# Side-chain changes in a nanobody against a bacterial HIT domain-containing protein

Target, a bacterial HIT domain-containing protein: MYHYRKTRKSYRALNASDTTKPVCTLCDEDNKPRIIRETTTMILLPNRVSYDIFEGMRVVEHLMIVPKRHVEHIEDFTNQEKMDFMSLAGEFEMKGFNVYARGAKSATRSVAHQHTHLIKTDNKKAKSVVYIAKPHILIRT

Starting nanobody, numbered sequentially along the chain: QVQLQESGGGLVQPGGSLRLSCAASGTQLSKTYNGWYRQAPGKERELVASITLTGIAFYAESVEGRFTISRDNVKNTLYLQMNSLKPEDTAMYYCRDFNSGSWGQGTQVTVSS

Predicted complex (target, then binder):
Amino acid sequence: MYHYRKTRKSYRALNASDTTKPVCTLCDEDNKPRIIRETTTMILLPNRVSYDIFEGMRVVEHLMIVPKRHVEHIEDFTNQEKMDFMSLAGEFEMKGFNVYARGAKSATRSVAHQHTHLIKTDNKKAKSVVYIAKPHILIRT
Amino acid sequence: QVQLQESGGGLVQPGGSLRLSCAASGTQLSKTYNGWYRQAPGKERELVASITLTGIAFYAESVEGRFTISRDNVKNTLYLQMNSLKPEDTAMYYCRDFNSGSWGQGTQVTVSS
């Protein structure tokens, strides 16, 4: 997955300007106005800064399934959380979403509160993706 | 500057239908998350329906099967089709752009015999 250069700049600016960041951004009450769907134990949120490319294809929709309780691993879900999670995941799988969560020790997992990405692409495989980072160009094919 | 203008409210008998419209300017509704809220007298504003970038719709349980949210991307307009209306649907209805947090001014729906 990648962010476009413009999107990456916005992402960095957002994180750099936050001087009163709460301990867990996904527990933050500021998310309530952004909830687009809710179950007993789970909320569905748009990602603040969506991926632009996933598996070499353009992303057209990027949502997250987030447990209401501060829980860090799927292994630690209650039975009701497991049921709600699998129901949402299955519903979105049938709508063409990739269901994706980073592993517990992934180097790119910056938020400990468990969240599962729902990523829909346009299904048009790009021939090449060029990543440009100063002072060089990195090409990944 | 995002501006949202609701219309289509009114007085209707139980079992009747109404179609609410929300015309948007200053944003493209196809590029934002948007939806309808309602507020009955003495109650908090509640989410009624939402629609995603690709047109996936969600509904409050109290309106599921009776209400339909839709978006016309050419007219940049959000709709709420309300069928089988009940007295408990009486409220001020607001559209909202979730990305900017902007609200419309609201349109009153009154369901009474």
């Amino acid at each position: 997955m990648y962010h476009y250069r413009k999107t990456r700049k916005s992402y960095r600016a957002l994180n750099a300007s936050d001087t009163t960041k709460p301990v867990c951004t996904l527990c933050d009450e500021d998310n309530k106005p952004r909830i687009i769907r809710e179950t007993t134990t789970m909320i569905l949120l748009p990602n603040r800064v969506s991926y632009d490319i996933f598996e070499g294809m353009r992303v057209v929709e990027h949502l997250m399934i987030v447990p209401k309780r501060h829980v860090e691993h799927i292994e630690d879900f209650t039975n009701q959380e497991k049921m709600d999670f699998m129901s949402l995941a299955g519903e979105f799988e049938m709508k063409g979403f990739n269901v994706y969560a980073r592993g517990a020790k992934s180097a790119t997992r910056s938020v400990a509160h468990q969240h599962t990405h729902l990523i829909k692409t346009d299904n048009k495989k790009a021939k090449s993706v060029v990543y440009i980072a100063k002072p060089h160009i990195l090409i990944r094919t | 500057q995002v501006q949202l203008q609701e219309s289509g409210g009114g007085l209707v008998q139980p079992g009747g239908s109404l179609r609410l419209s929300c015309a948007a300017s200053g944003t493209q509704l196809s590029k934002t998350y948007n939806g309808w809220y309602r507020q009955a007298p003495g109650k908090e504003r509640e989410l009624v329906a939402s629609i995603t970038l690709t047109g996936i719709a969600f509904y409050a349980e109290s309106v599921e099967g009776r209400f339909t949210i839709s978006r016309d991307n050419v007219k940049n307009t959000l709709y709420l089709q309300m069928n089988s209306l009940k007295p408990e649907d009486t409220a001020m209805y607001y559209c909202r752009d979730f990305n900017s947090g902007s609200w419309g001014q609201g349109t009153q729906v009154t369901v009474s015999s």

Nothing here was measured, and all structures and effects on binding are a model's predictions.

## Y33T + T52R + I56K

Y33T + T52R + I56K comes out far behind the starting design in the prediction. Originally, binder Tyr33 in CDR1 touches target Ile36, Pro46, Glu61 and Leu63, and both it and CDR2's Thr52 hydrogen-bond to Glu61. Binder Ile56 lies against target Lys95 and Phe97. The mutant has no reliable pose, and the changes cannot be judged separately.

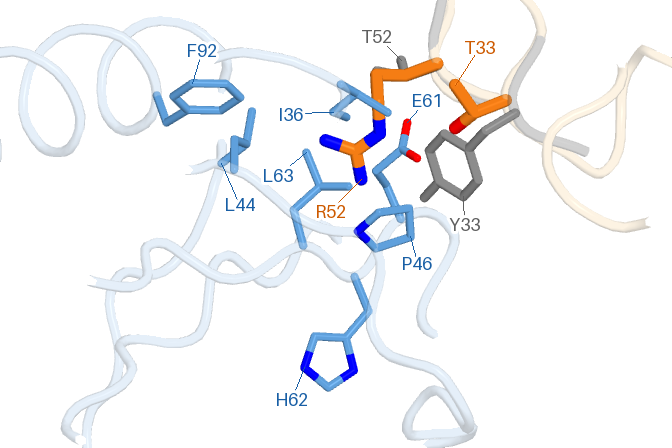
T52R and Y33T overlaid on the earlier pose near target Ile36, Glu61 and Leu63, with old side chains gray, new ones orange and target residues blue. The close-ups each come from a single predicted structure, whose polar contacts are dashed; some don't hold up in repeat predictions, and the text doesn't count them.

## S50F + T54P

With S50F + T54P, computed binding goes down sharply. In CDR2, Ser50 normally hydrogen-bonds to the backbone of target Ile36, while Thr54 bonds to target Glu61 through both side chain and backbone. Phenylalanine lacks a hydroxyl and proline lacks a backbone NH, either of which could explain why the mutant cannot be placed with confidence.

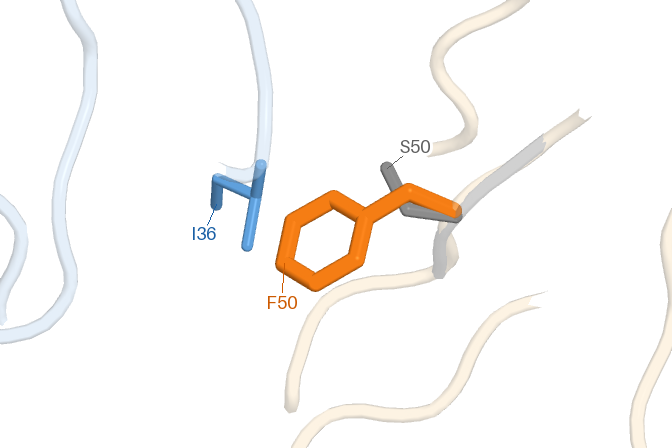
S50F overlaid on the earlier pose beside target Ile36.

## Y33L + I56M + F58D

Y33L + I56M + F58D is computed to be strongly unfavorable. Binder Phe58 in CDR2 rests against target Ile36, Arg37, Leu44 and Phe92, a largely nonpolar patch where aspartate may be costly to bury. Leu33 also lacks the hydroxyl for bonding to target Glu61, and Met56 replaces a branched side chain with a flexible one. No dependable pose emerges to separate these effects.

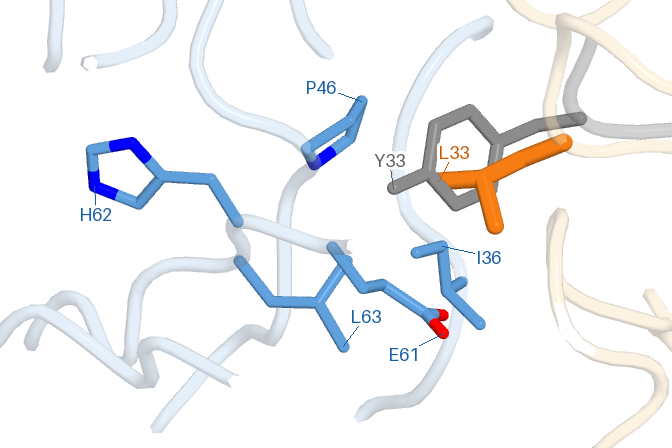
Y33L with target Ile36, Pro46, Glu61 and Leu63.

## T54R

The modelled interface deteriorates severely with T54R alone, leaving the binder's placement uncertain. Binder Thr54 sits against target Val60 and Glu61, in a strand. Although arginine complements the glutamate's charge, it is probably too long for a site that holds a compact, branched residue.

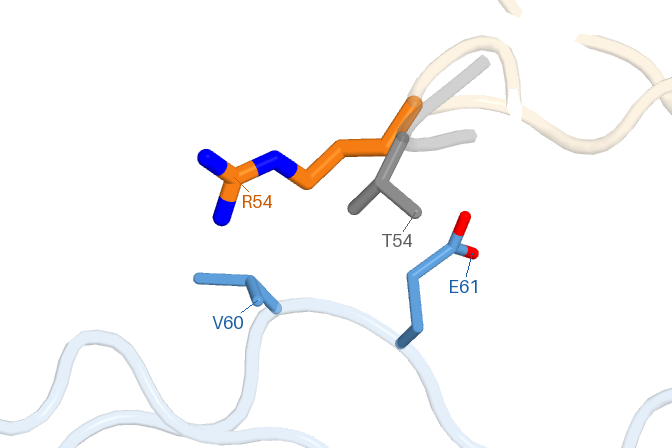
T54R beside target Val60 and Glu61.

## S50R

S50R also falls far behind in the prediction, without a credible pose. The binder's small Ser50 lies close enough to target Ile36 to touch it and bond to its backbone. Arginine likely finds too little room there. The starting sequence remains the working design.

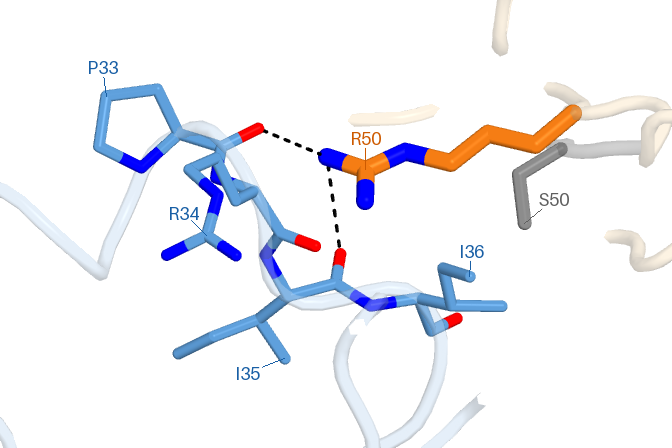
S50R near target Pro33, Arg34, Ile35 and Ile36.

## T54V + F98L + N99D

Computed binding goes up with T54V + F98L + N99D, which becomes the working design. Binder Val54 has threonine's shape and keeps the contacts with target Val60 and Glu61, including the backbone hydrogen bond. Only the side-chain bond is lost, so that bond appears dispensable.

In CDR3, Leu98 touches target Arg34, whereas Phe98 touched Ile36. Binder residue 99 makes no lasting contact as asparagine or aspartate. The gain cannot be assigned to any one change.

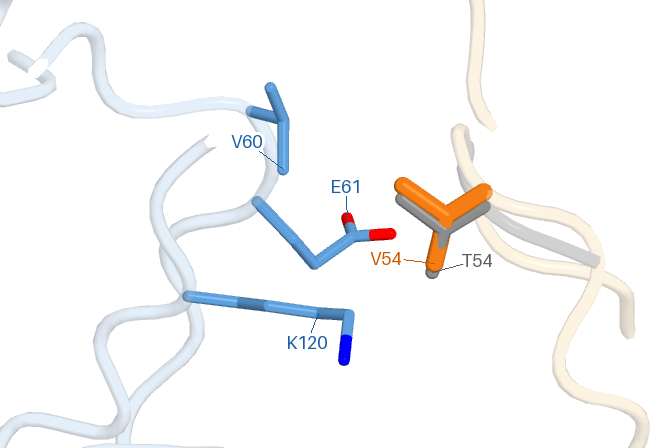
T54V with target Val60, Glu61 and Lys120.

## R96S

R96S leaves computed binding essentially level, and the working design keeps arginine. Binder Arg96 in CDR3 touches target Pro33, in a helix, and hydrogen-bonds to its backbone. The shorter serine makes no stable contact, and binder Leu98 also loses touch with target Arg34. These contacts seem to contribute little overall.

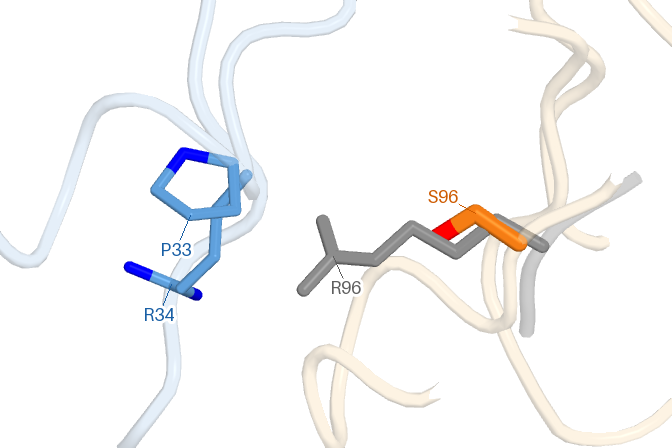
R96S near target Pro33 and Arg34.

## T52A + L98E

T52A + L98E proves highly unfavorable in the computation and yields no trustworthy pose. Alanine removes the hydroxyl and much of the bulk with which binder Thr52 meets target Glu61. Glu98 could in principle pair with target Arg34, which Leu98 touches, but any such benefit fails to rescue the pair.

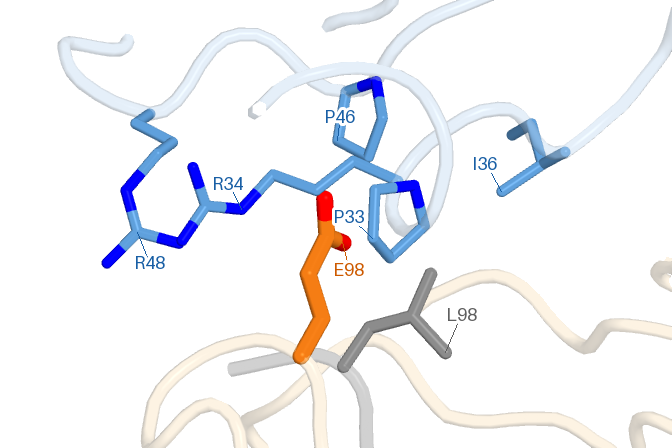
L98E with target Pro33, Arg34, Ile36 and Arg48.

## T52P + L53I + L98F

Under T52P + L53I + L98F, the modelled interface deteriorates drastically and the pose becomes unreliable. Binder Thr52 and Leu53 both hydrogen-bond to target Glu61, the latter through its backbone, and proline or a newly branched neighbor could distort this turn. Phe98, replacing the leucine beside target Arg34, was tolerated in the starting design, so the CDR2 changes are the likelier cause.

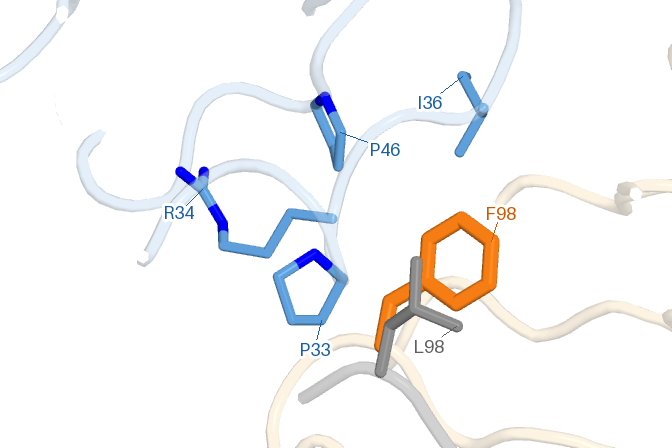
L98F near target Pro33, Arg34, Ile36 and Pro46.

## L53P + V54D + F58Y

The prediction puts L53P + V54D + F58Y far behind, with no settled pose. Binder Pro53 cannot donate Leu53's backbone hydrogen bond to target Glu61, and Asp54 would bring a negative charge beside that same carboxylate. Tyr58 adds a hydroxyl to the ring that meets target Arg37, Leu44 and Phe92. Any of these may contribute.

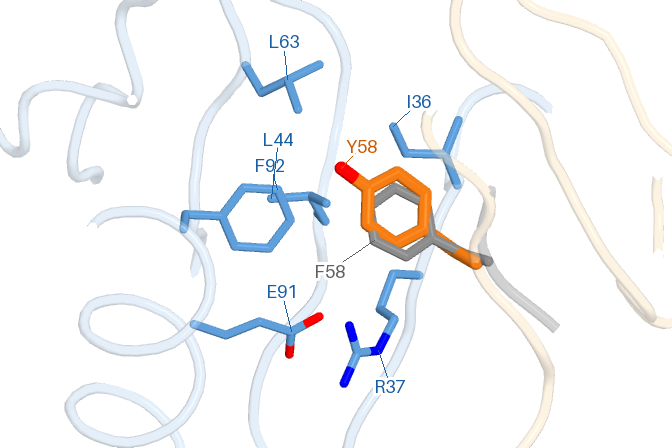
F58Y among target Ile36, Arg37, Leu44 and Phe92.

## Y33M + R96W

Computed binding goes down steeply for Y33M + R96W. Binder Met33 still touches target Ile36 and Pro46 but loses tyrosine's contact with Leu63 and its hydrogen bond and contact with Glu61. Binder Trp96 lies against target Pro33 and Arg34 without arginine's bond to the Pro33 backbone. Elsewhere, binder Leu98 gains target Pro46, while Leu53 no longer presses against Glu61.

Because R96S was neutral, the loss of Tyr33 is the likelier cause, although tryptophan's bulk may add its own penalty.

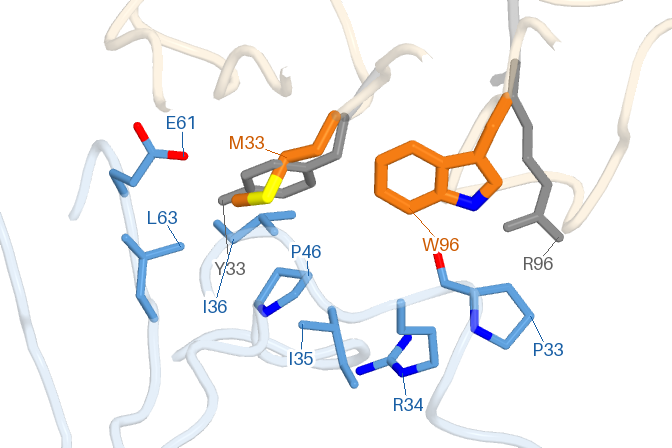
Y33M and R96W with target Pro33, Arg34, Ile36, Pro46, Glu61 and Leu63.

## T52I + A57G

T52I + A57G comes out ahead in the prediction and is carried forward. Binder Ile52 gives up threonine's hydrogen bond to target Glu61 but stays against that residue and reaches Leu63, plausibly a useful nonpolar contact. Residue 57 in CDR2 has no persistent target contact before or after, though glycine may let the backbone adjust.

Binder Val54, Ile56 and Phe58 lose side-chain packing with target Glu61, Phe97 and Leu44, respectively. The contacts therefore explain the gain only in part, and neither change is isolated.

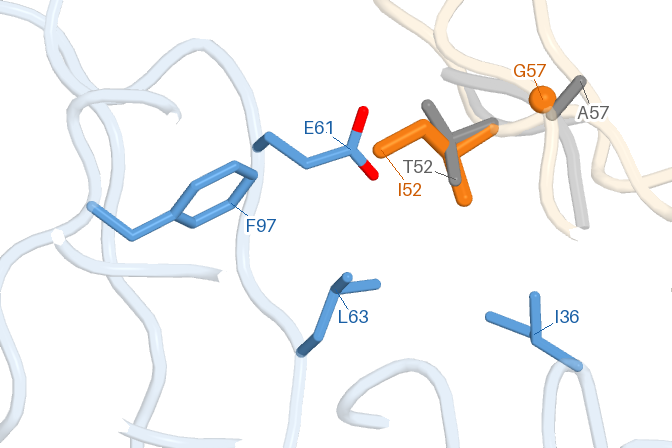
T52I and A57G with target Ile36, Glu61, Leu63 and Phe97.

## I52K

I52K is computed to be very unfavorable, and its pose is indeterminate. Binder Ile52 fits against target Glu61 and Leu63. Lysine offers a possible salt bridge, but the site appears to prefer a compact, uncharged, branched residue, in keeping with the earlier mutants carrying arginine, alanine or proline here.

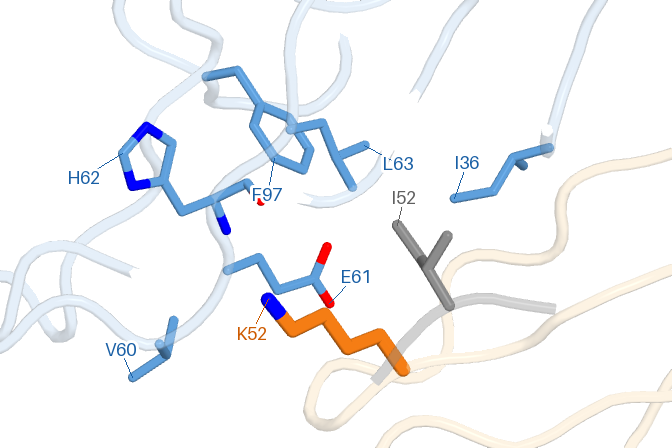
I52K near target Ile36, Glu61, Leu63 and Phe97.

## I52T + V54I

I52T + V54I makes no appreciable difference to computed binding and is not retained. Binder Thr52 regains its hydrogen bond to target Glu61 and loses Leu63. Binder Ile54 keeps Val60 and the backbone bond to Glu61 while adding packing against Glu61 and Lys120. Binder Ile56 and Phe58 recover target Phe97 and Leu44. Both changed positions seem to accept similar branched residues, though opposing effects could be cancelling.

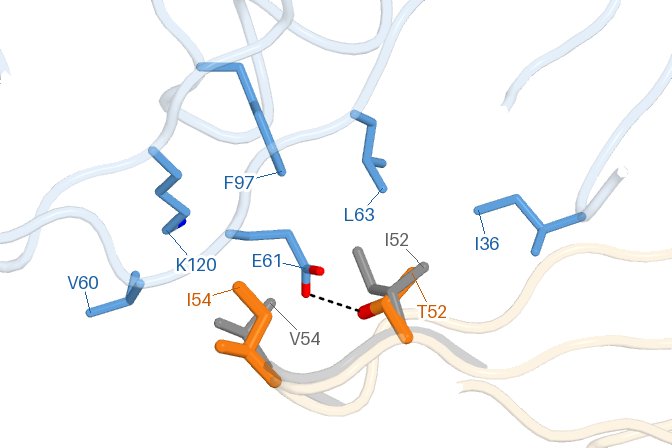
V54I and I52T with target Val60, Glu61, Leu63 and Lys120.

## F58N

The modelled interface improves with F58N, and this mutant becomes the working design. Binder Phe58 touched target Arg37, Phe92 and Lys95. Asparagine keeps only Arg37 but now hydrogen-bonds to it. A neutral amide apparently suits this arginine on a target strand better than a ring does. The earlier aspartate came with other changes, so it does not show whether a charge would serve.

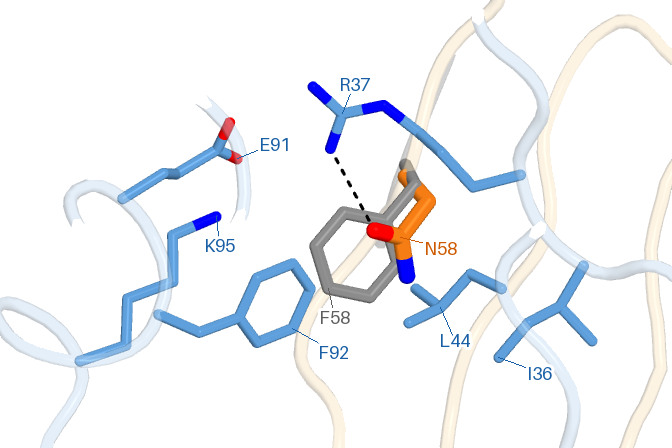
F58N among target Arg37, Leu44, Phe92 and Lys95.

## L53V

With L53V, the design comes out behind in the prediction. Binder Val53 preserves the backbone hydrogen bond to target Glu61 but loses leucine's packing against it. The longer side chain thus seems to add something beyond the bond, and Leu53 stays.

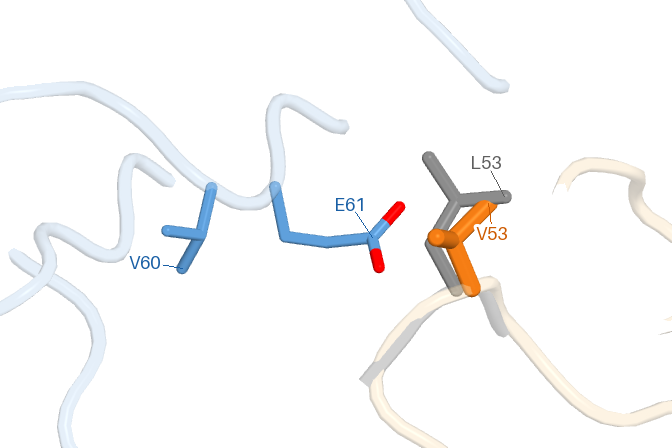
L53V beside target Val60 and Glu61.

## Y33T + R96K + L98E

For Y33T + R96K + L98E, computed binding drops heavily and no convincing pose remains. Threonine is probably too short to reproduce binder Tyr33's reach to target Pro46, Glu61 and Leu63. Lys96 keeps the positive charge near target Pro33, while Glu98 replaces the leucine against target Arg34. Y33T and L98E have each appeared in another poorly predicted mutant, but never alone.

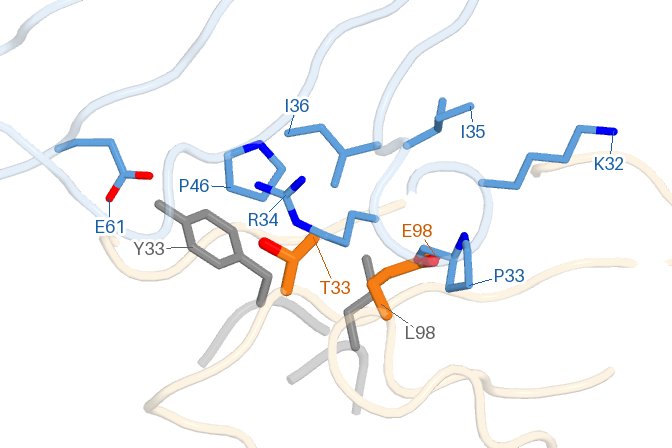
Y33T and L98E with target Pro33, Arg34, Pro46 and Glu61.

## Y33F + I56V + N58R

The modelled interface deteriorates greatly with Y33F + I56V + N58R, and the binder's position is unresolved. Binder Phe33 keeps the ring but lacks the hydroxyl that bonds to target Glu61. Val56 shortens the side chain touching target Lys95, and Arg58 would set a positive charge against target Arg37 in place of asparagine's hydrogen bond. Their separate costs are unknown.

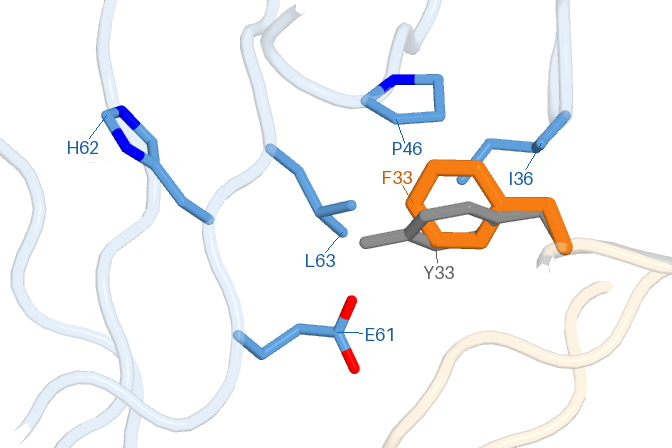
Y33F overlaid on the earlier pose near target Pro46, Glu61 and Leu63.

## The final design and the target's preferences

The best design carries T52I + T54V + A57G + F58N + F98L + N99D. It comes out far ahead of the start in the prediction, with a confidently modelled interface.

Final sequence: QVQLQESGGGLVQPGGSLRLSCAASGTQLSKTYNGWYRQAPGKERELVASIILVGIGNYAESVEGRFTISRDNVKNTLYLQMNSLKPEDTAMYYCRDLDSGSWGQGTQVTVSS

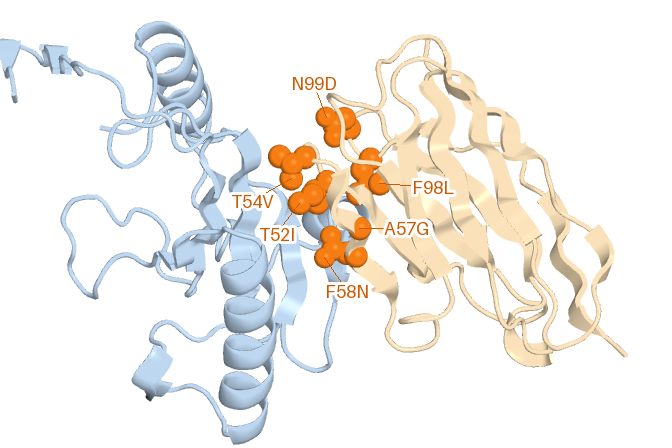
The whole final complex, with the target pale blue, the binder pale orange and side chains that differ from the start as orange spheres.

The predictions favor an interface centered on target Glu61, held by the binder's Tyr33 hydroxyl and the backbone of residues 53 and 54. Tyr33 also covers target Pro46 and Leu63, and every mutant replacing it fares badly, although each carries other changes. Around Glu61, the preferred residues are compact, branched and uncharged at 52 and 54, as with Ile52 and Val54, while leucine is better than valine at 53.

Beyond this center, the predictions favor a small Ser50 bonded to the backbone of target Ile36, which framework Leu47 also touches, and a neutral Asn58 bonded to target Arg37. Binder Ile56 meets target Lys95 but is never varied alone. The CDR3 contacts with target Pro33 and Arg34 appear less important.

The clearest changes to avoid are long, positively charged side chains at binder positions 50, 52 and 54, even beside the acidic Glu61. Prolines at 52 to 54 are also suspect, though that evidence comes only from combined changes.